Substitutions in a minibinder against a regulator of autolytic activity

The surface this binder covers is mostly helical, with a nonpolar patch, a polar loop beside it and several arginines. It belongs to a regulator of autolytic activity from Stappiaceae, possibly one domain of the protein. The structures and binding outcomes here all come from computer prediction, not measurement.

The target sequence: MSEKSAVSEAAEITLDSQLCFALYSASNTIDQYYRPLLEQHDLTYAQYIVLMALAEKDNVSITSLANRLGLSKATMTPLLRRLEGRNLLRREMAEGDERQKFIHLTPEGRELWSESCKVTDKVFEKTELTPDEAATLVALCKRITRS

The starting 76-residue minibinder: PLTREEATEVLSRMARLVEAGDDAGAREIFEALSPEDREAVADVTLAAMVAVEGNPEYHPIYQRAYDIIDDVLYGQ

Predicted structure:
């Protein structure tokens, strides 16, 4: 196989047909939709998904929450401390075990979630996907992440 | 108050100092910020940690930068 032939074959691979580029581009675009909306609530995306997860199921361990979000405890700990410093959640010791902490929303955190939860709907509208298309895309992404 | 882009530039300066082993220099930069600007830099630093989750080259750098931020914000 000549060097000229190998280079020519590589040049025929199109960027627009690549799954990796599609996911990269879509993720960046969705992040840009979220940013100005979340700034109105003084939230980053990471803070927002913590609030969303706790609003869905409160009083969970740090380990359970970190696994749910795909983040290490090294990343979760400062993220939670940031939100706790804003009085949006509390980290409380498990009964009889000072190393196991449970996380729950404060009334202020639940109120902020209630005020900001519509951001997800507004971002969905910007994608112009139908609900069925979005559900299919979510399912496909979960197969990729094996979640 | 700093814009997201200005706060990211502050983070970049702190990260370079931390990578070079100059934690004191990184701390000095952060301490010189107003309270409002400190909040902005803390938020972009956490966002960077999330974005590089699992990256063994960059995550420790941003984690160490945030350890400094955390100490200034909550250790006082």

The binder's third helix lays L46, M49 and V50 against the target, and the following loop brings E53 to target S72 and T75. Binder E39 and D43 pair with target R82, and D70, on the fourth helix, pairs with target R81. Each design modifies the current lead, initially this starting sequence, and is compared with it.

The first design combines E53->S and Y66->K. E53 lies against target L71 and hydrogen-bonds to target S72 and T75, while Y66, on helix 4, rests on target P78. It scores far below the lead, and no reliable binding mode emerges. Serine is probably too short to keep those bonds, though the lysine may share the blame.

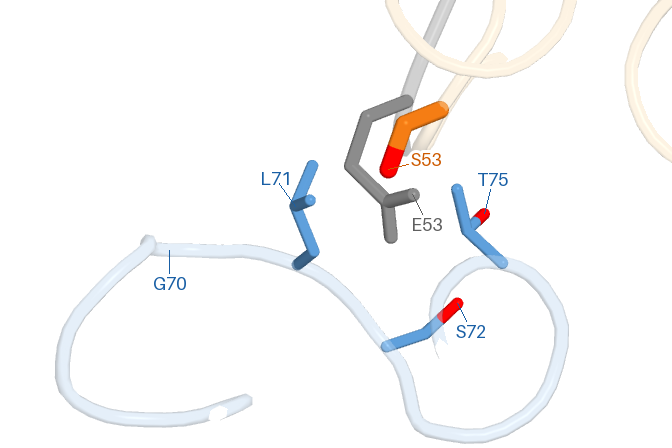
E53->S overlaid on the earlier pose, with the old side chain gray, the new one orange and target G70, L71, S72 and T75 blue. Here and below, any dashes link polar atoms that lie close in one sampled model; the text counts only contacts that most of the models share.

R4->M replaces a helix 1 arginine pressed against the like-charged target R35, and E53->K replaces the hydrogen-bonding loop glutamate. The pair is predicted to be very harmful, leaving the binder's placement uncertain. Lysine cannot accept hydrogen bonds as a carboxylate does, which may outweigh any relief at position 4.

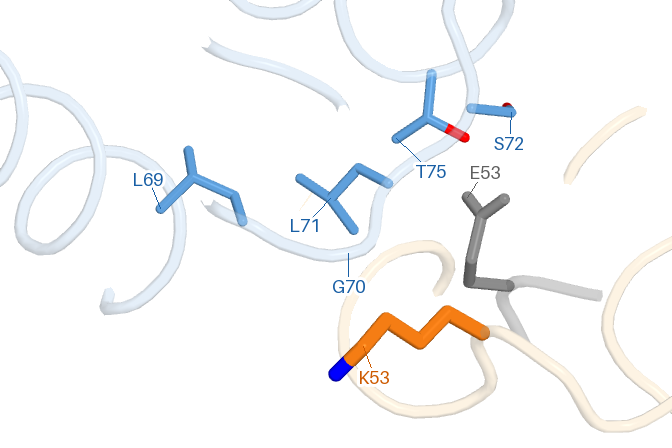
E53->K beside target L69, G70, L71, S72 and T75.

L46->F enlarges the leucine lying on target P78 and R82, while D70->E lengthens the acid paired with target R81. This design is far inferior by the score. There is no trustworthy complex to inspect, but a rigid aromatic ring may be too bulky for the leucine's site.

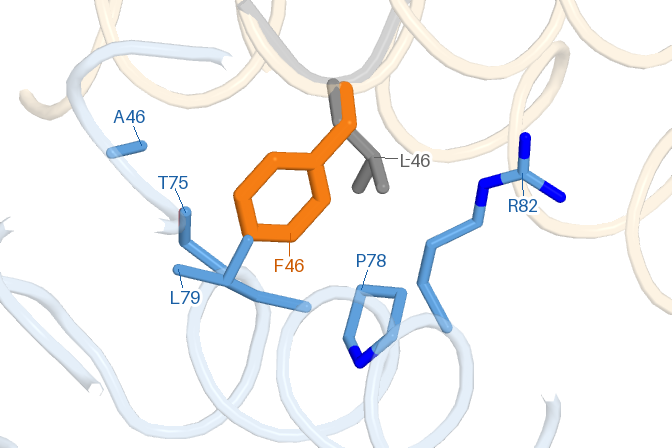
L46->F overlaid on the earlier pose, among target A46, T75, P78, L79 and R82.

On helix 4, Y66->F removes the hydroxyl from the ring on target P78, and L73->K changes a leucine that grazes target R82. The design is predicted to bind more weakly. F66 keeps the proline contact and also reaches target R82, but K73 puts a positive charge near that arginine, so repulsion is the likelier cause.

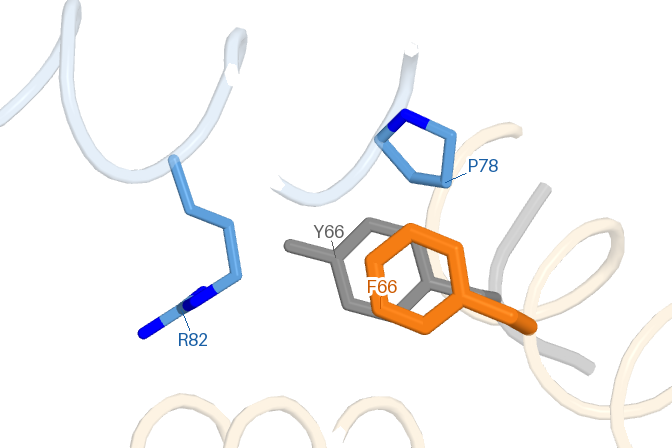
Y66->F with target P78 and R82.

E39->D shortens an acid paired with target R82, and V50->M lengthens the side chain against target A46 and L71. Together they are predicted to be harmless, with no clear gain, so the lead stays. D39 keeps the salt bridge and adds packing and a backbone hydrogen bond to that arginine, while M50 touches the valine's partners. Preserving each position's chemistry seems sufficient here.

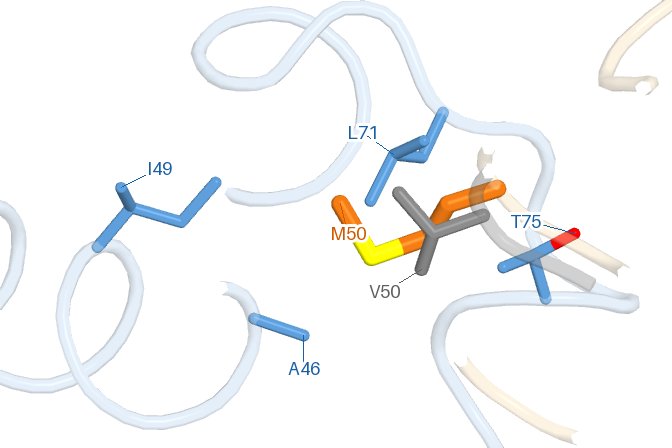
V50->M among target A46, I49, L71 and T75.

Q63->D alters a helix 4 glutamine that only brushes target A74, and D70->Q neutralizes the partner of target R81. The design scores below the lead. D63 finds no stable contact, and Q70 offers a hydrogen bond in place of the salt bridge. Losing that charge pair plausibly costs more than binder R4 gains by shifting toward target E39, L43 and T44.

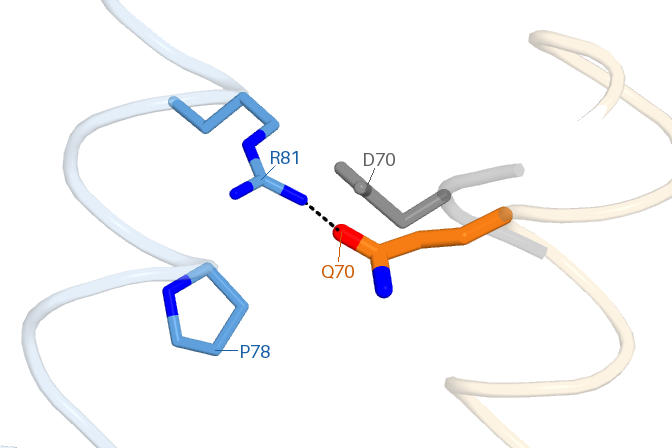
D70->Q with target P78 and R81.

A42->K changes a helix 3 alanine at the fringe of target R82, and H59->E replaces a helix 4 histidine hydrogen-bonded to target T75. Predicted binding is much weaker, with no dependable pose. Lysine may repel the arginine, or glutamate may be a poor partner for the threonine; the two effects cannot be separated.

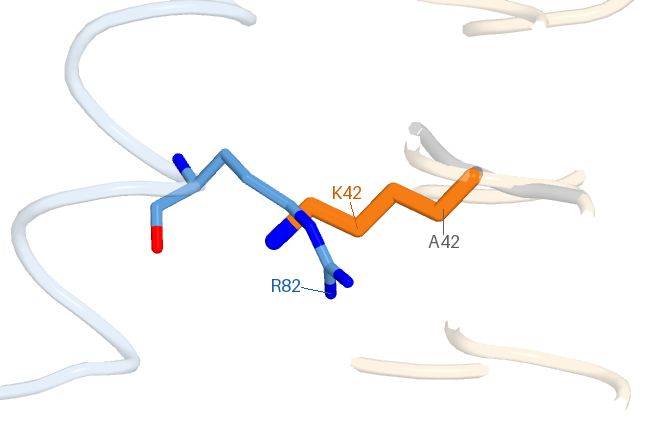
A42->K overlaid on the earlier pose, near target R82.

E53->R reverses the charge facing target S72 and T75, and D70->P replaces the acid bridging to target R81. The design scores far below the lead and cannot be placed with confidence. Both are suspect, since arginine lacks the glutamate's acceptor oxygens, and proline forfeits a salt bridge and may distort helix 4.

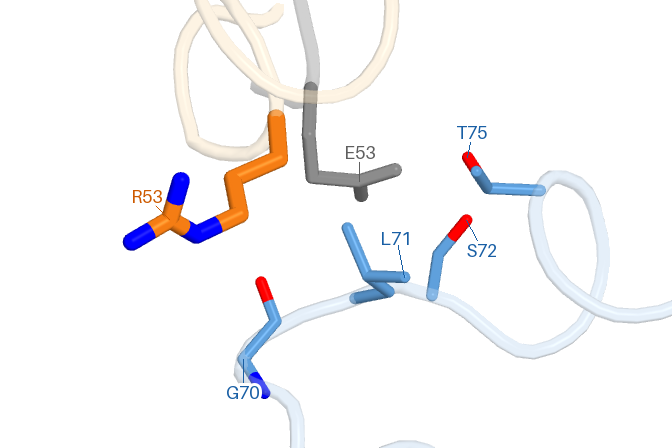
E53->R beside target G70, L71, S72 and T75.

D43->H changes the aspartate that touches target T44 and pairs with target R82, while H59->F changes the histidine bonded to target T75. The result is inferior by the score. H43 still meets the threonine but has no salt bridge, F59 lies on target A74, and binder V50 loses target L71. The new packing apparently cannot repay the lost polar interactions.

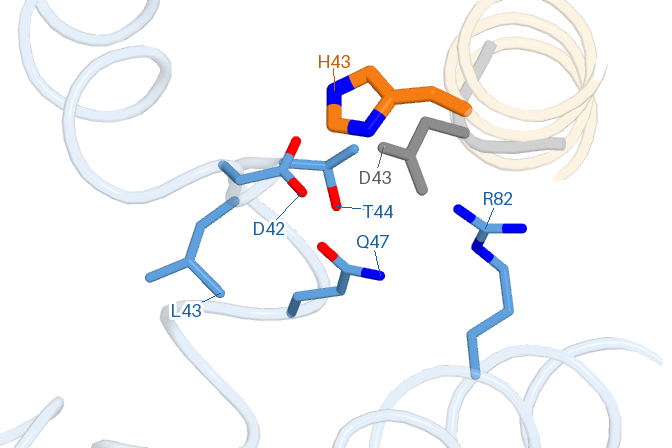
D43->H with target D42, L43, T44, Q47 and R82.

R4->Y replaces the arginine against target R35, and A51->K lengthens a helix 3 alanine that has no consistent partner. This design is predicted to bind more tightly and becomes the current lead. Y4 lies against target R35 without the charge conflict, while K51 forms a salt bridge to target D31 and a hydrogen bond to target N28. Either change could explain the gain, and both are carried forward.

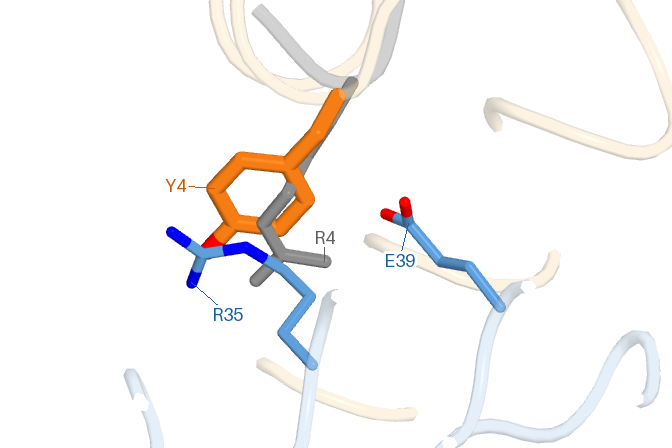
R4->Y with target R35 and E39.

In this lead, D43 hydrogen-bonds to target Q47 as well as contacting target T44 and R82. D43->S is tried with L73->S, at the leucine skimming target R82. The pair is predicted to be harmful. S43 retains only a glancing contact with target T44, while position 73 remains marginal, which points toward the missing aspartate.

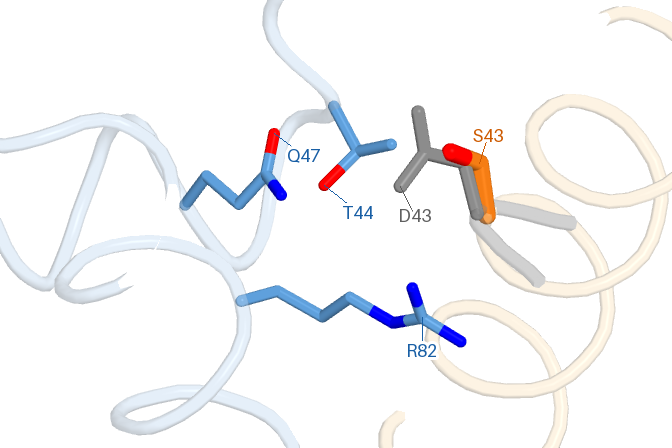
D43->S with target T44, Q47 and R82.

V50->E and Y66->E introduce acids where the valine meets target A46 and L71 and the tyrosine covers target P78. The design scores far below the lead, and its binding mode is unresolved. Burying a charge in the valine's nonpolar site is probably costly, although the tyrosine's loss could contribute.

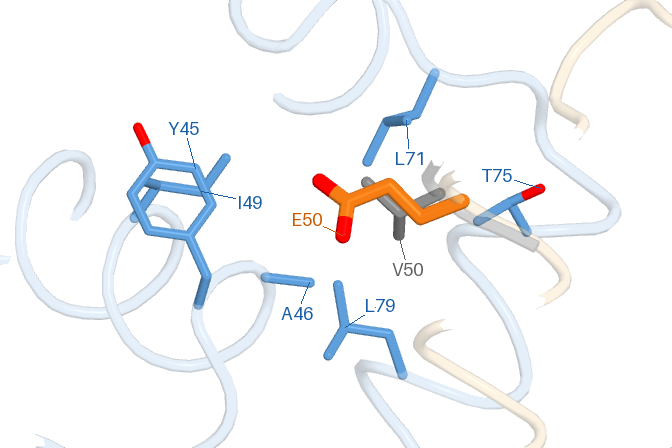
V50->E among target Y45, A46, I49, L71, T75 and L79.

L46->M changes the leucine now resting on target P78, L79 and R82, and E53->Q turns the acid bonded to target S72 and T75 into an amide. The design is predicted to bind far more weakly. M46 loses target R82. Q53 bonds to target T75 and the backbone of target G70 and S72, but no longer to the serine side chain. Binder H59 and Y74 also lose their hydrogen bonds to target T75 and R82, respectively. This network may need a true carboxylate, though methionine is not cleared.

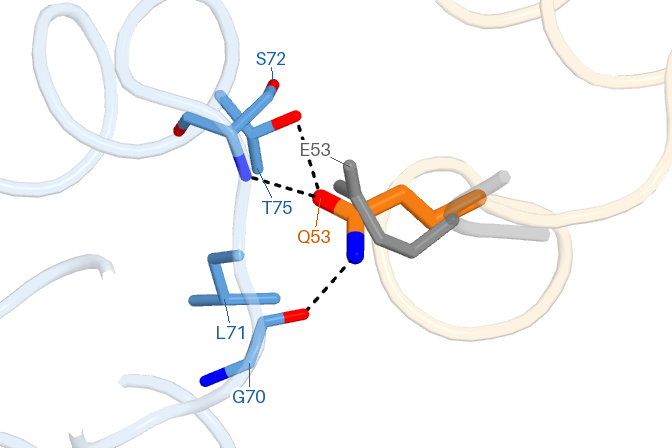
E53->Q beside target G70, L71, S72 and T75.

Y4->I replaces the ring on target R35, and L46->E puts an acid where leucine contacts target P78, L79 and R82. It is inferior by the score. I4 keeps its partner, and E46 makes a salt bridge to target R82 and hydrogen bonds to target T44 and Q47. However, it leaves target P78, and binder V50 loses target A46. The new polar bonds probably fail to cover the cost of desolvating the acid and losing that packing.

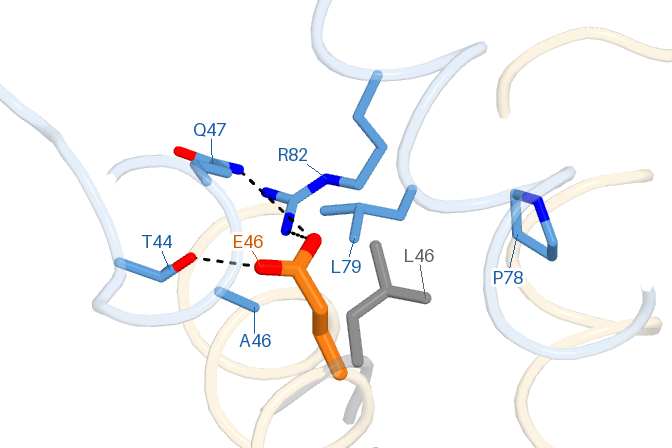
L46->E among target T44, A46, Q47, P78, L79 and R82.

Y4->D puts an acid in place of the tyrosine on target R35, and D43->E extends the aspartate serving target T44, Q47 and R82. The design scores below the lead. D4 pairs with target R35 but also approaches the like-charged target E39. E43 keeps its salt bridge while losing the threonine and glutamine, suggesting that length matters here as well as charge.

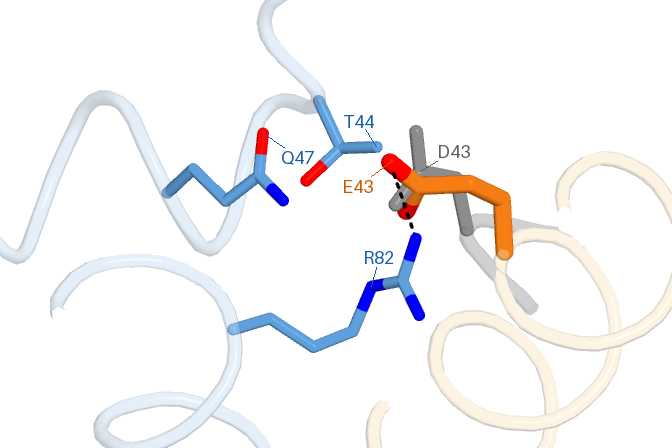
D43->E with target T44, Q47 and R82.

Y66->E and D70->E alter the helix 4 residues that contact target P78 and R81, respectively. The design scores about level with the lead and is not kept. Both glutamates touch the proline and E70 preserves the salt bridge, though binder Y74 loses its hydrogen bond to target R82. This tolerance suggests that L46->F and V50->E were the main problems in the earlier pairings.

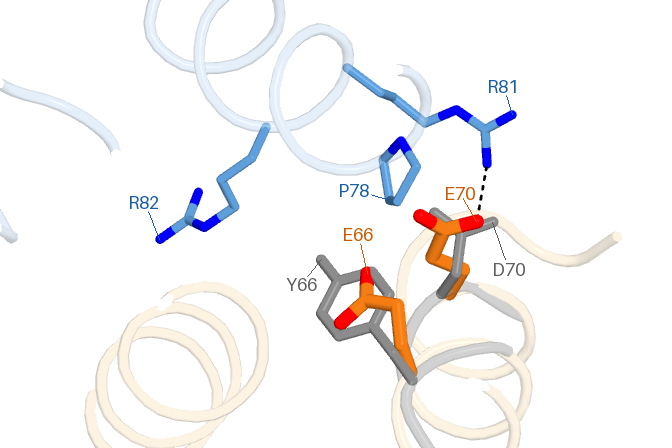
D70->E and Y66->E with target P78, R81 and R82.

A42->M enlarges the alanine just within reach of target R82, while D43->A removes the carboxylate bonded to target Q47 and R82. The combination is predicted to be strongly harmful. M42 settles against the arginine, but A43 is left with only a faint contact to target T44. Extra packing appears to be no replacement for the aspartate's polar bonds.

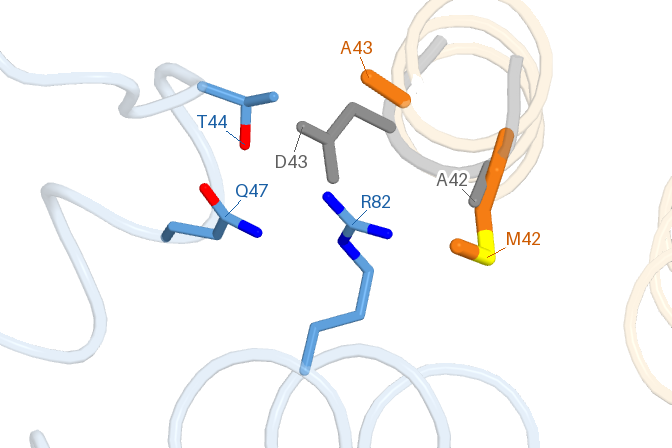
D43->A and A42->M with target T44, Q47 and R82.

L46->I reshapes the side chain on target P78, L79 and R82, and Q63->L replaces the glutamine at the edge of target A74. The design scores above the lead and takes its place. I46 keeps the same partners, and L63 now packs against the alanine. Elsewhere, binder Y4 gains a hydrogen bond to target R35 and binder D43 loses its packing on target T44. A nonpolar partner for the alanine is a plausible explanation, though neither substitution is tested alone.

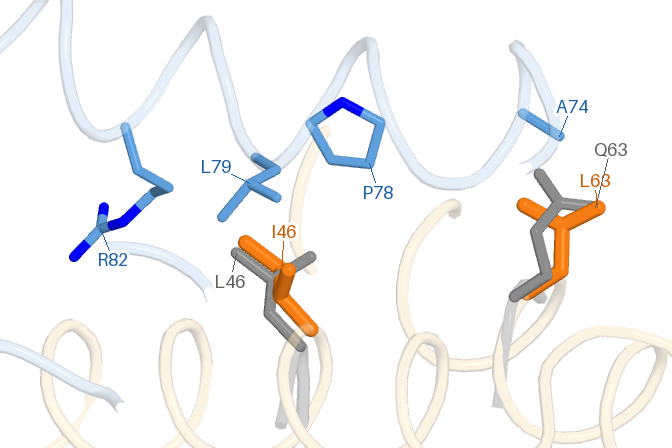
L46->I and Q63->L with target A74, P78, L79 and R82.

I46->L restores leucine against target P78, L79 and R82, and A47->D changes a helix 3 alanine with no persistent contact. The design is superior by the score and becomes the current lead. L46 touches the same residues, while D47 lies against target T44 and hydrogen-bonds to the backbone of target A46; binder Y4 loses its recent hydrogen bond. Aspartate suits an exposed backbone amide near the start of a helix, which may explain the gain, although the reversion could also help.

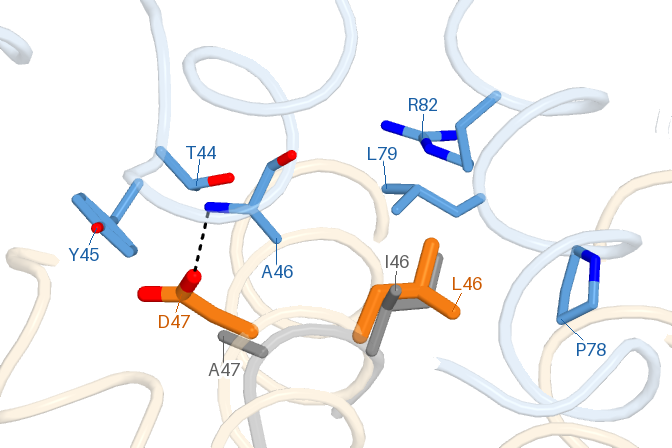
I46->L and A47->D with target T44, Y45, A46, P78, L79 and R82.

This is the best design overall, predicted to bind far more tightly than the start. It carries R4->Y, A47->D, A51->K and Q63->L.

Its sequence: PLTYEEATEVLSRMARLVEAGDDAGAREIFEALSPEDREAVADVTLDAMVKVEGNPEYHPIYLRAYDIIDDVLYGQ

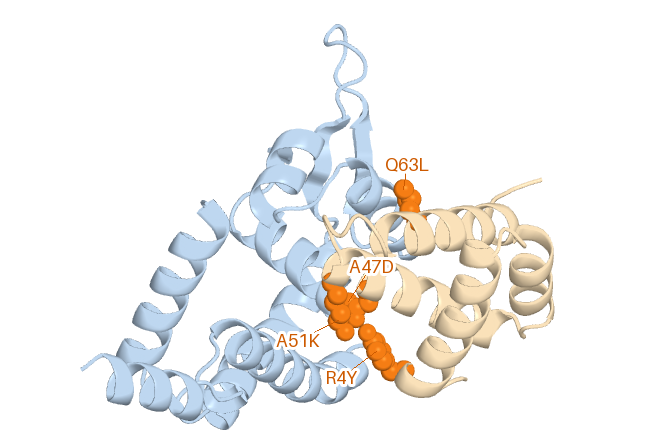
The final complex, with the target pale blue, the binder pale orange and side chains that differ from the start as orange spheres.

For this target, the predictions favor a nonpolar center surrounded by well-placed acids. The center takes leucine or isoleucine at binder position 46 against target P78 and L79, and valine or methionine at 50 against target A46 and L71. Around it, the favored binder has E53 for target S72 and T75, D43 for target Q47 and R82, and D47 for the backbone of target A46. Either acid seems acceptable at 39 and 70, facing target R82 and R81. Farther out, the best design pairs Y4 with target R35, K51 with target D31, H59 with target T75 and L63 with target A74. Binder M49 and Y74 also make contact but are never varied.

The predictions disfavor replacing binder E53 or D43, even conservatively, putting an acid at 46 or 50 or an aromatic ring at 46, removing the charge at 70, and bringing positive side chains near the target's arginines. Because the substitutions come in pairs, each of these single-position preferences remains an inference.